# A nanobody against Microbacterium single-stranded DNA-binding protein

Target: MSDIITVTGNVAGPPEFKITAGGLAVANFRLGSAQRRLDRSTGTWVDDGTNWYNVSAFRGLAEHIAASVTKGEPLVVTGRLRLRAWESGGKKGVSIDIDADTVGHDLRWGTSTYTKQSTAQGAASASETTPAVAQDAWAAPGAEDAATPTLPSETPF

Starting nanobody: QVQLVESGGGLVQAGGSLRLSCAASGAIFNLRSMTWFRQAPGKEREFVAAVFFYIDFITYLPSVKGRFTISRDNAKNTVYLQMSSLKPEDTAVYYCGGRYSSGYDDDDEKMYWGQGTQVTVSS

Here is the predicted structure of the unmutated complex.
């Protein structure tokens, strides 16, 4: 059973990217999640340190991270949590690792542009002409699905 | 099957330049990516640079960024690696690896490798 965690934070440096000799794309970055707590004596929120996470991502997600994410950007990450004890030079600590399942920009702090990626090929086919504008749920409310009752029957008799 | 053939290697003095080519032939319909790797004696293959055609993205190993440039000639199904400011530690056999689109997210068995071309940088 894996522990699942969702965290938000800022990327500390550009993601490191590589492809292993076996062809596996890997992206790694550190994510800093600033913590705040309510100071009961003043009723205000104060800084309470930063949780640091080592985030790893693989395959297509890794490729998209490397192409989309740079230092400082705010992200939301969901994935599998691992704690890894280490010891070096007489010091001990615990690294907090997340194998990411999903990564996105945290839109509380800005906007982003999405580009859908297709794996089908040969023809750059239907998608090239898809009228996304017409389908972006368009603020046109119109259709509630309930298929405006006007449709079927103007008048049956 | 796809076949990849590297060329352009050779002996060069430190500070010099070389351009490697990776030509793809055979049953290649839509390459998803082309990747340059290198392998020094006694070491594992190391990623050097990649181009991901489906998202128009290029990335490099940090130690070569700024010195190496990857590019493509679609008409010839060829990817190039322009190497400049070469250092002795760049000495290795350079391989290209290719991956084609076959549907979904993919697996490692679809990486196709070339035979390699030797690059030797003398000091």
């Amino acid at each position: 059973m894996s522990d699942i965690i969702t965290v938000t934070g800022n990327v500390a440096g550009p993601p490191e990217f590589k492809i292993t000799a076996g062809g596996l794309a890997v992206a790694n970055f550190r994510l800093g999640s600033a913590q705040r707590r309510l100071d009961r004596s003043t009723g205000t929120w104060v800084d309470d340190g930063t949780n640091w996470y080592n985030v790893s991502a693989f395959r297509g997600l890794a490729e998209h991270i490397a192409a989309s994410v740079t230092k400082g950007e705010p992200l939301v990450v969901t994935g599998r949590l691992r704690l890894r004890a280490w010891e070096s030079g007489g010091k001990k600590g615990v690294s907090i690792d997340i194998d990411a399942d999903t990564v996105g920009h945290d839109l509380r702090w800005g906007t982003s542009t999405y580009t859908k990626q297709s794996t089908a090929q040969g023809a750059a086919s239907a998608s090239e002409t898809t009228p996304a504008v017409a389908q972006d749920a368009w603020a046109a409310p119109g259709a509630e699905d309930a298929a405006t009752p006007t449709l079927p029957s103007e008048t049956p008799f | 099957q796809v076949q990849l053939v590297e060329s352009g290697g050779g002996l060069v003095q430190a500070g010099g330049s070389l351009r490697l080519s990776c030509a793809a032939s055979g049953a290649i319909f839509n390459l998803r990516s082309m990747t340059w790797f290198r392998q020094a004696p006694g070491k594992e293959r190391e990623f050097v640079a990649a181009v991901f055609f489906y998202i128009d993205f290029i990335t490099y190993l940090p130690s070569v960024k700024g010195r190496f440039t990857i590019s493509r000639d679609n008409a010839k199904n060829t990817v190039y690696l322009q190497m400049s400011s070469l250092k002795p530690e760049d000495t290795a056999v350079y391989y290209c690896g290719g991956r084609y689109s076959s549907g979904y997210d993919d697996d490692d068995e679809k990486m196709y490798w070339g035979q390699g071309t030797q690059v030797t940088v003398s000091s």

The site combines a target strand and turn, F17 to G23, with a helical stretch, G60 to A67, and a loop around Q117. The binder's framework residues F37, F47 and W113 lie along K18 to A21, its CDR2 spans strand and helix, and its R32 forms a salt bridge with target E63. Numbering runs sequentially along each chain, not by an antibody scheme.

All structures and outcomes here are computed, not measured. Each mutant is built on the current lead, initially the starting nanobody, and compared with it. Changes always refer to binder residues.

## CDR2 against the strand and helix

The first mutant is N30→E/Y54→H. N30 in CDR1 has no stable contact, while Y54 in CDR2 rests against target E63 and hydrogen-bonds to it. The pair is predicted to hurt binding, and no reliable pose emerges. Histidine may fall short of the tyrosine hydroxyl's reach, though the added charge at position 30 could also contribute.

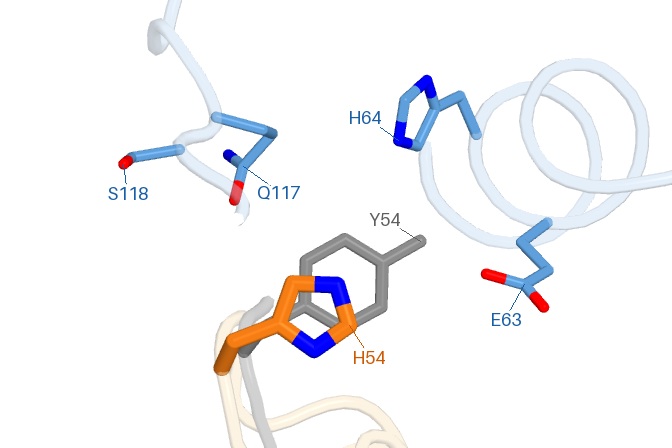
Y54→H overlaid on the earlier pose near target E63, H64, Q117 and S118, with the old side chain gray, the new one orange and target residues blue. Throughout, dashed lines are the polar contacts of just the one model drawn; only those that persist from model to model count as bonds in the text.

F52→V changes a CDR2 ring that touches target F17, I19 and E63. It is expected to lower affinity sharply. The model cannot place this binder with confidence, probably because valine is too small to bridge strand and helix.

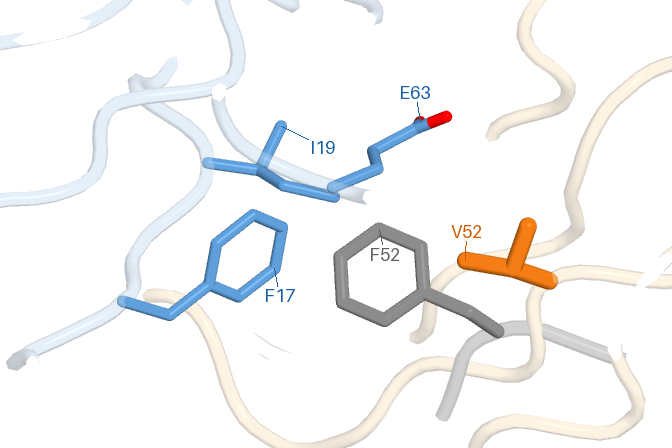
F52→V beside target F17, I19 and E63.

Next the binder is altered by F29→Y/F52→V/Y104→F, combining that same change with two at CDR1 and CDR3 positions that lack lasting contacts. Its predicted grip is greatly loosened, again without a dependable pose. F52→V alone does as much, so this says little about the other two.

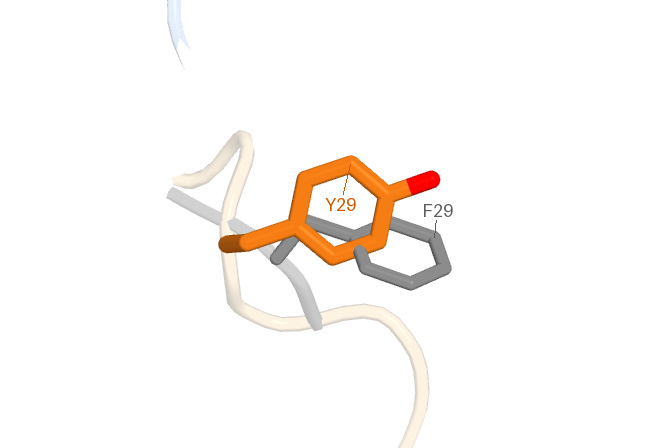
F29→Y overlaid on the earlier pose, with no target residue near enough to draw.

Y54→S replaces the ring that leans on and hydrogen-bonds to target E63. The modelled interaction is far weaker than the current lead's, and its geometry is uncertain. Serine keeps a hydroxyl, so the tyrosine's length and flat surface probably matter.

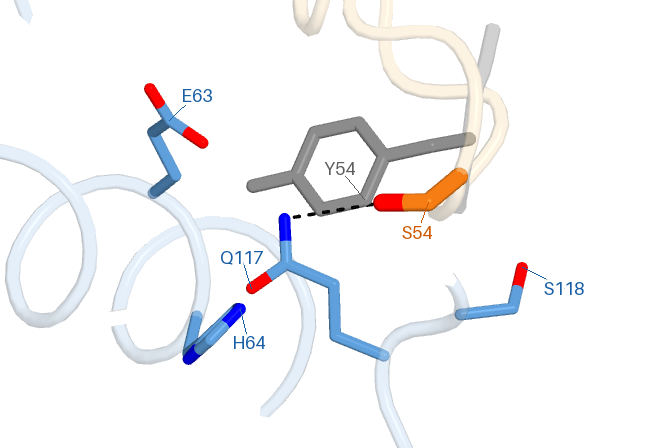
Y54→S near target E63, H64, Q117 and S118.

A50→Y enlarges a CDR2 residue that only grazes target I19. The change is predicted to hurt binding badly, leaving no trustworthy pose. There is probably no room for a ring where the strand meets the binder.

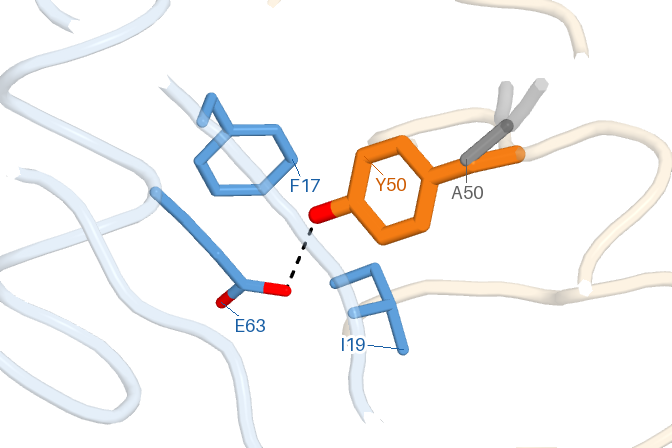
A50→Y near target F17, I19 and E63.

## The three loops around the site

F29→Y/Y104→F/E109→V changes one CDR1 and two CDR3 residues, none in regular contact with the target. It is expected to raise affinity and becomes the current lead. In a shifted pose, Y29 brushes target P156, F104 brushes Q117 and T119, and V109 brushes G23. Binder R99 also gains contact with target I19, and binder D106 with target R59. A less polar CDR3 may settle more easily against the target, but no single change can take the credit.

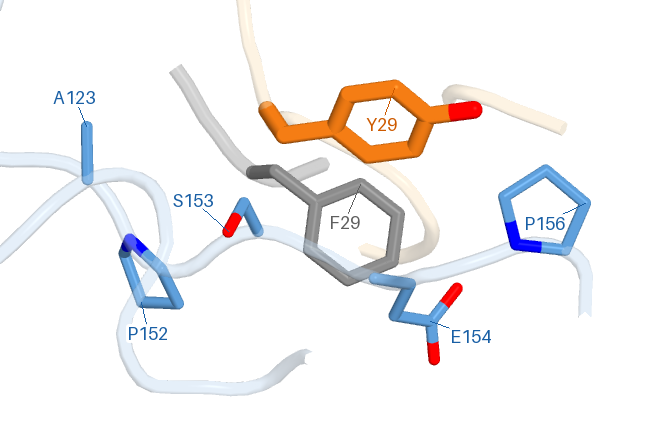
F29→Y, with the old binder overlaid on the new pose, near target A123, P152, S153, E154 and P156.

The binder is then altered by I28→N/F53→L, at CDR1 and CDR2 positions with no persistent target contact. Its computed grip is loosened. The pose moves, yet neither new residue engages the target, so the contacts do not explain the loss.

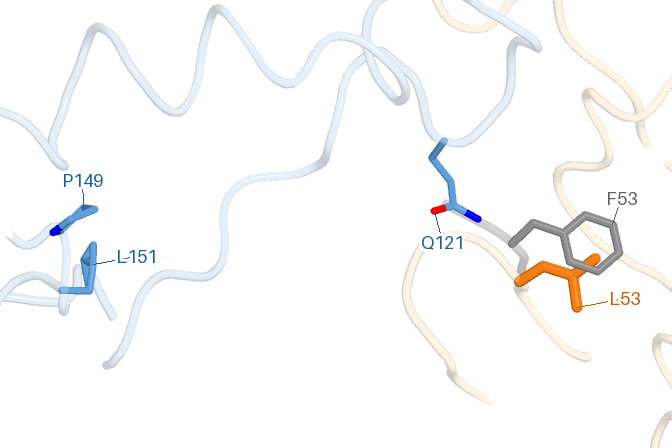
F53→L near target Q121, P149 and L151.

Y29→L/F57→S/R99→N touches all three loops. Y29 skims target P156 and F57 covers A66 and A67. R99 lies against I19 and G23, hydrogen-bonds to the G23 backbone and pairs with E63. The predicted interaction is much weaker than the current lead's, with no settled pose. Shrinking side chains on both helix and strand plausibly removes too much surface, though the effects cannot be separated.

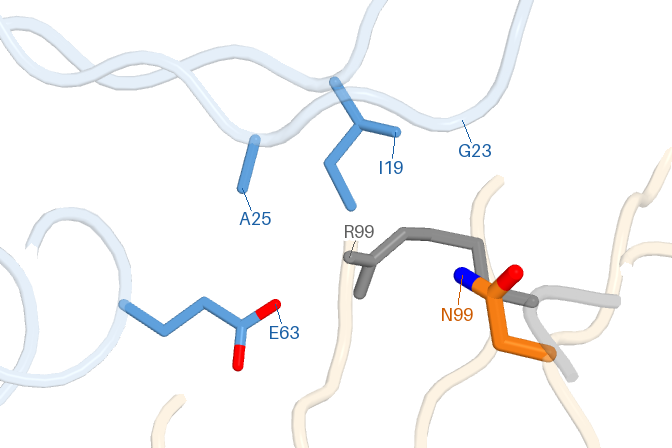
R99→N overlaid on the earlier pose near target I19, G23, A25 and E63.

D56→R reverses the charge of a CDR2 residue with no stable target contact. The change is predicted to hurt binding severely. R56 finds no partner and the pose shifts. Binder S102 gains a backbone hydrogen bond to target Q121, but Y54 loses its hydrogen bonds to E63 and H64 and its packing against H64. The damage seems indirect, perhaps because aspartate helps position this loop.

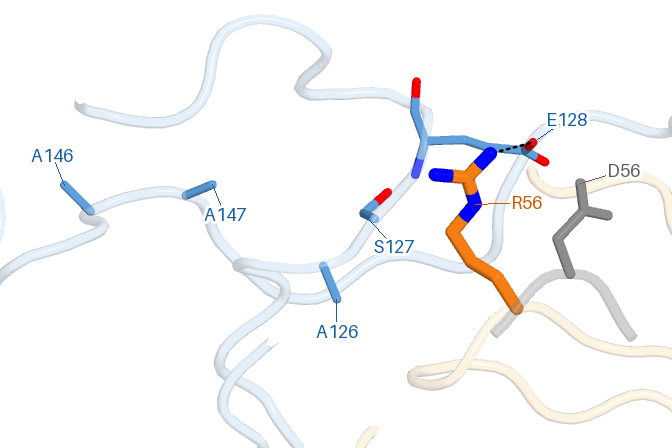
D56→R near target A126, S127, E128, A146 and A147.

I28→F/F57→Y changes a CDR1 residue without lasting contacts and the ring covering target A66 and A67. It is expected to lower affinity steeply, and no convincing placement results. A hydroxyl may be unwelcome against two alanine methyl groups, but the bulkier residue 28 could equally be responsible.

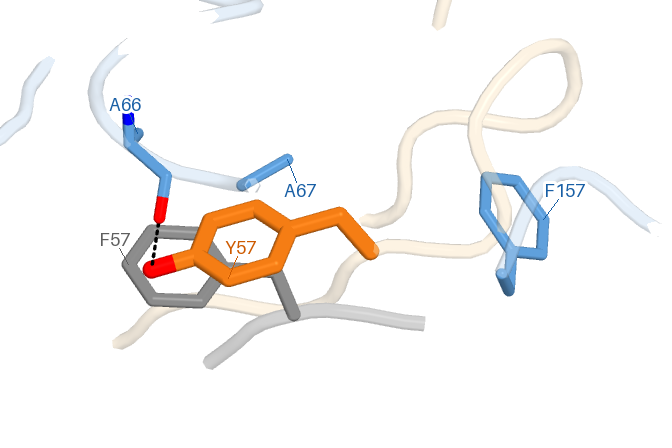
F57→Y near target A66, A67 and F157.

## CDR3 and the flanks of CDR2

The binder is altered by V109→I, where the CDR3 valine lightly touches target G23. Its predicted grip stays about as it was, and the lead keeps valine. The pose shifts, but isoleucine makes the same glancing contact, suggesting that the extra carbon has nothing to fill.

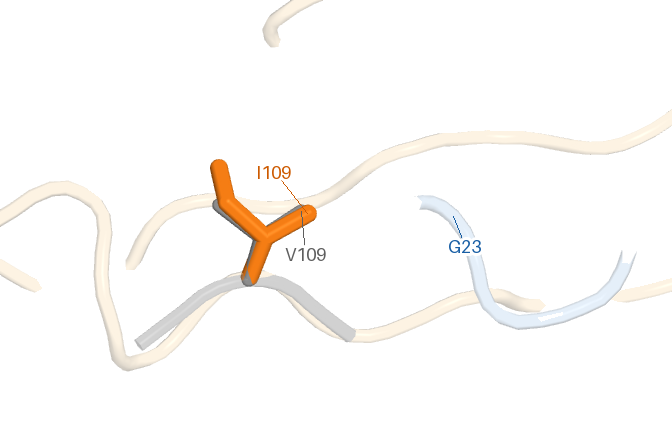
V109→I beside target G23, with the old binder overlaid on the new pose.

In I55→Y/M111→L, the original CDR2 isoleucine sits against target E63 and H64, and the CDR3 methionine against G23. The modelled interaction is far weaker than the current lead's, and the pose is unresolved. Tyrosine may crowd the helix, or branched leucine may fit the turn less well than flexible methionine.

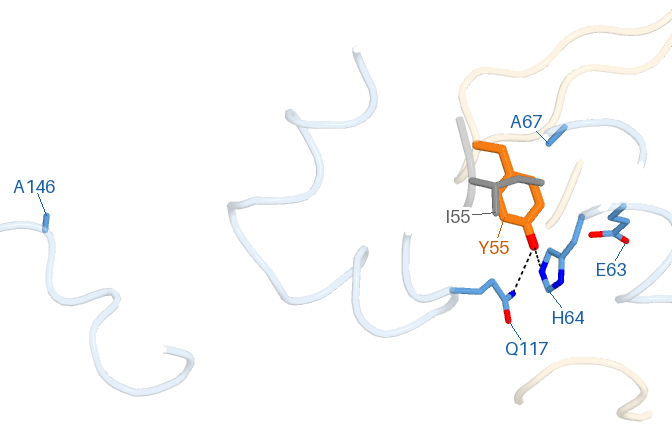
I55→Y near target E63, H64, A67, Q117 and A146.

D106→M replaces a CDR3 aspartate that contacts target R59 and hydrogen-bonds to the G60 backbone. The change is predicted to hurt binding. In the shifted pose, methionine only skims G60, E63 and H64, while binder D107 moves against R59. Losing the carboxylate's hydrogen bond probably costs more than these light contacts return.

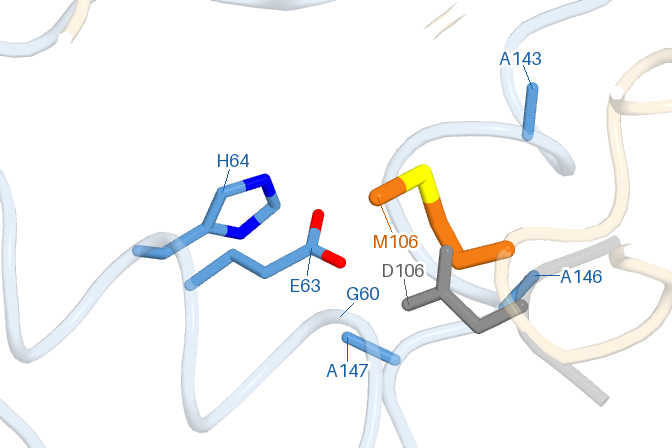
D106→M, with the old binder overlaid on the new pose, near target G60, E63, H64, A143, A146 and A147.

F53→Y/R99→L pairs a CDR2 position that has no regular contact with the arginine that engages target I19, G23 and E63. It is expected to raise affinity and becomes the current lead. Y53 still has no steady partner, and L99 keeps only the packing against G23. As the pose shifts, binder D106 stops packing against target R59, and binder M111 against G23. However, F104 gains a backbone-to-backbone hydrogen bond with target G60 and contact with S118. This reseating of CDR3 may outweigh the arginine's lost polar bonds, though neither change is tested alone.

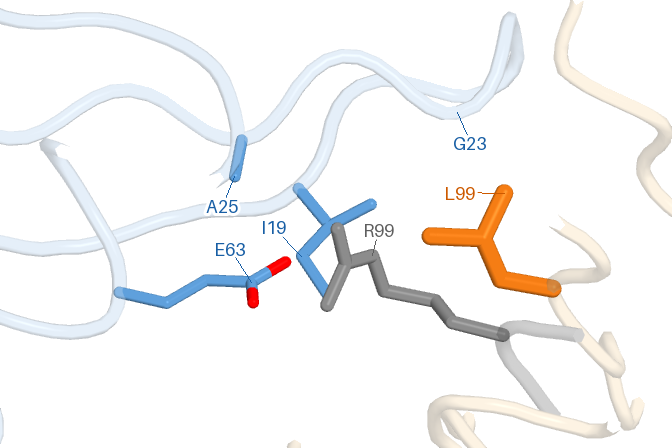
R99→L near target I19, G23, A25 and E63.

The binder is altered by T59→A, trimming a CDR2 threonine that lies against target F17. Its predicted grip is tightened, and this mutant becomes the current lead. The pose adjusts and alanine keeps the F17 contact. A small nonpolar side chain may let that ring sit closer without burying a hydroxyl.

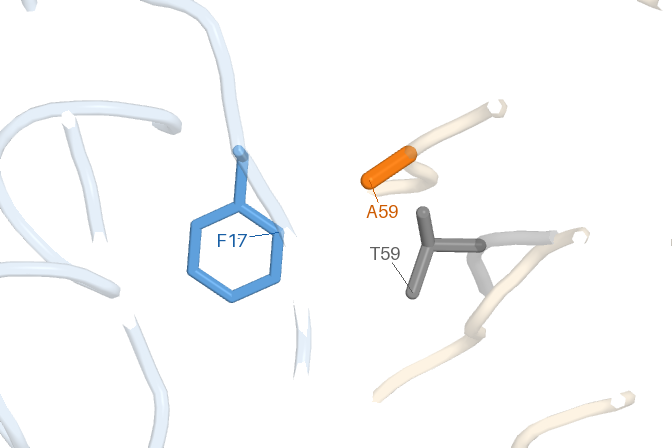
T59→A beside target F17.

## The whole interface

The best design carries F29→Y/F53→Y/T59→A/R99→L/Y104→F/E109→V. It is predicted to bind far better than the starting nanobody, with moderate confidence in the modelled interface.

Final sequence: QVQLVESGGGLVQAGGSLRLSCAASGAIYNLRSMTWFRQAPGKEREFVAAVFYYIDFIAYLPSVKGRFTISRDNAKNTVYLQMSSLKPEDTAVYYCGGLYSSGFDDDDVKMYWGQGTQVTVSS

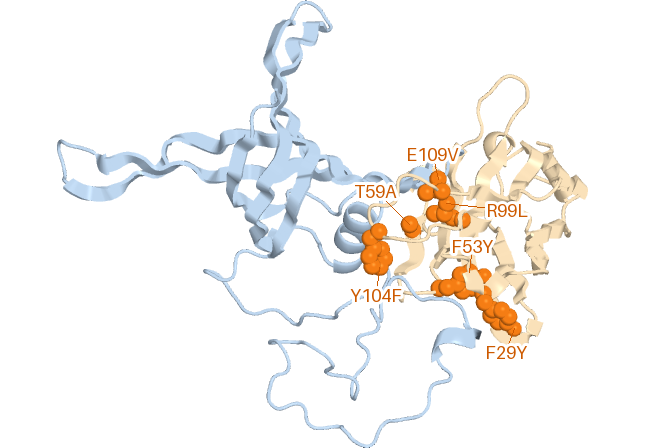
The final complex, with the target pale blue, the binder pale orange and side chains that differ from the start as orange spheres.

Along the target's F17 to G23 stretch, the predictions favor a nonpolar binder surface. Binder F52 bridges strand and helix, and small alanines suit positions 50 and 59. L99 and V109 meet target G23, and isoleucine serves about as well at 109. F37, F47 and W113 also cover this stretch, though they are never varied.

At the helix, the predictions favor aromatic rings with well-placed polar groups. Binder Y54 hydrogen-bonds to target E63 and H64, F57 covers A66 and A67, and F104 lies between G60, H64 and the Q117 to T119 loop. Binder R32 and D107 form salt bridges with target E63 and R59, respectively.

The clearest changes to avoid, by these predictions, are shrinking F52 or Y54, putting a ring at 50, and replacing D56 with arginine or D106 with methionine. Keeping I55 and F57 also looks prudent, although that evidence comes only from combined changes.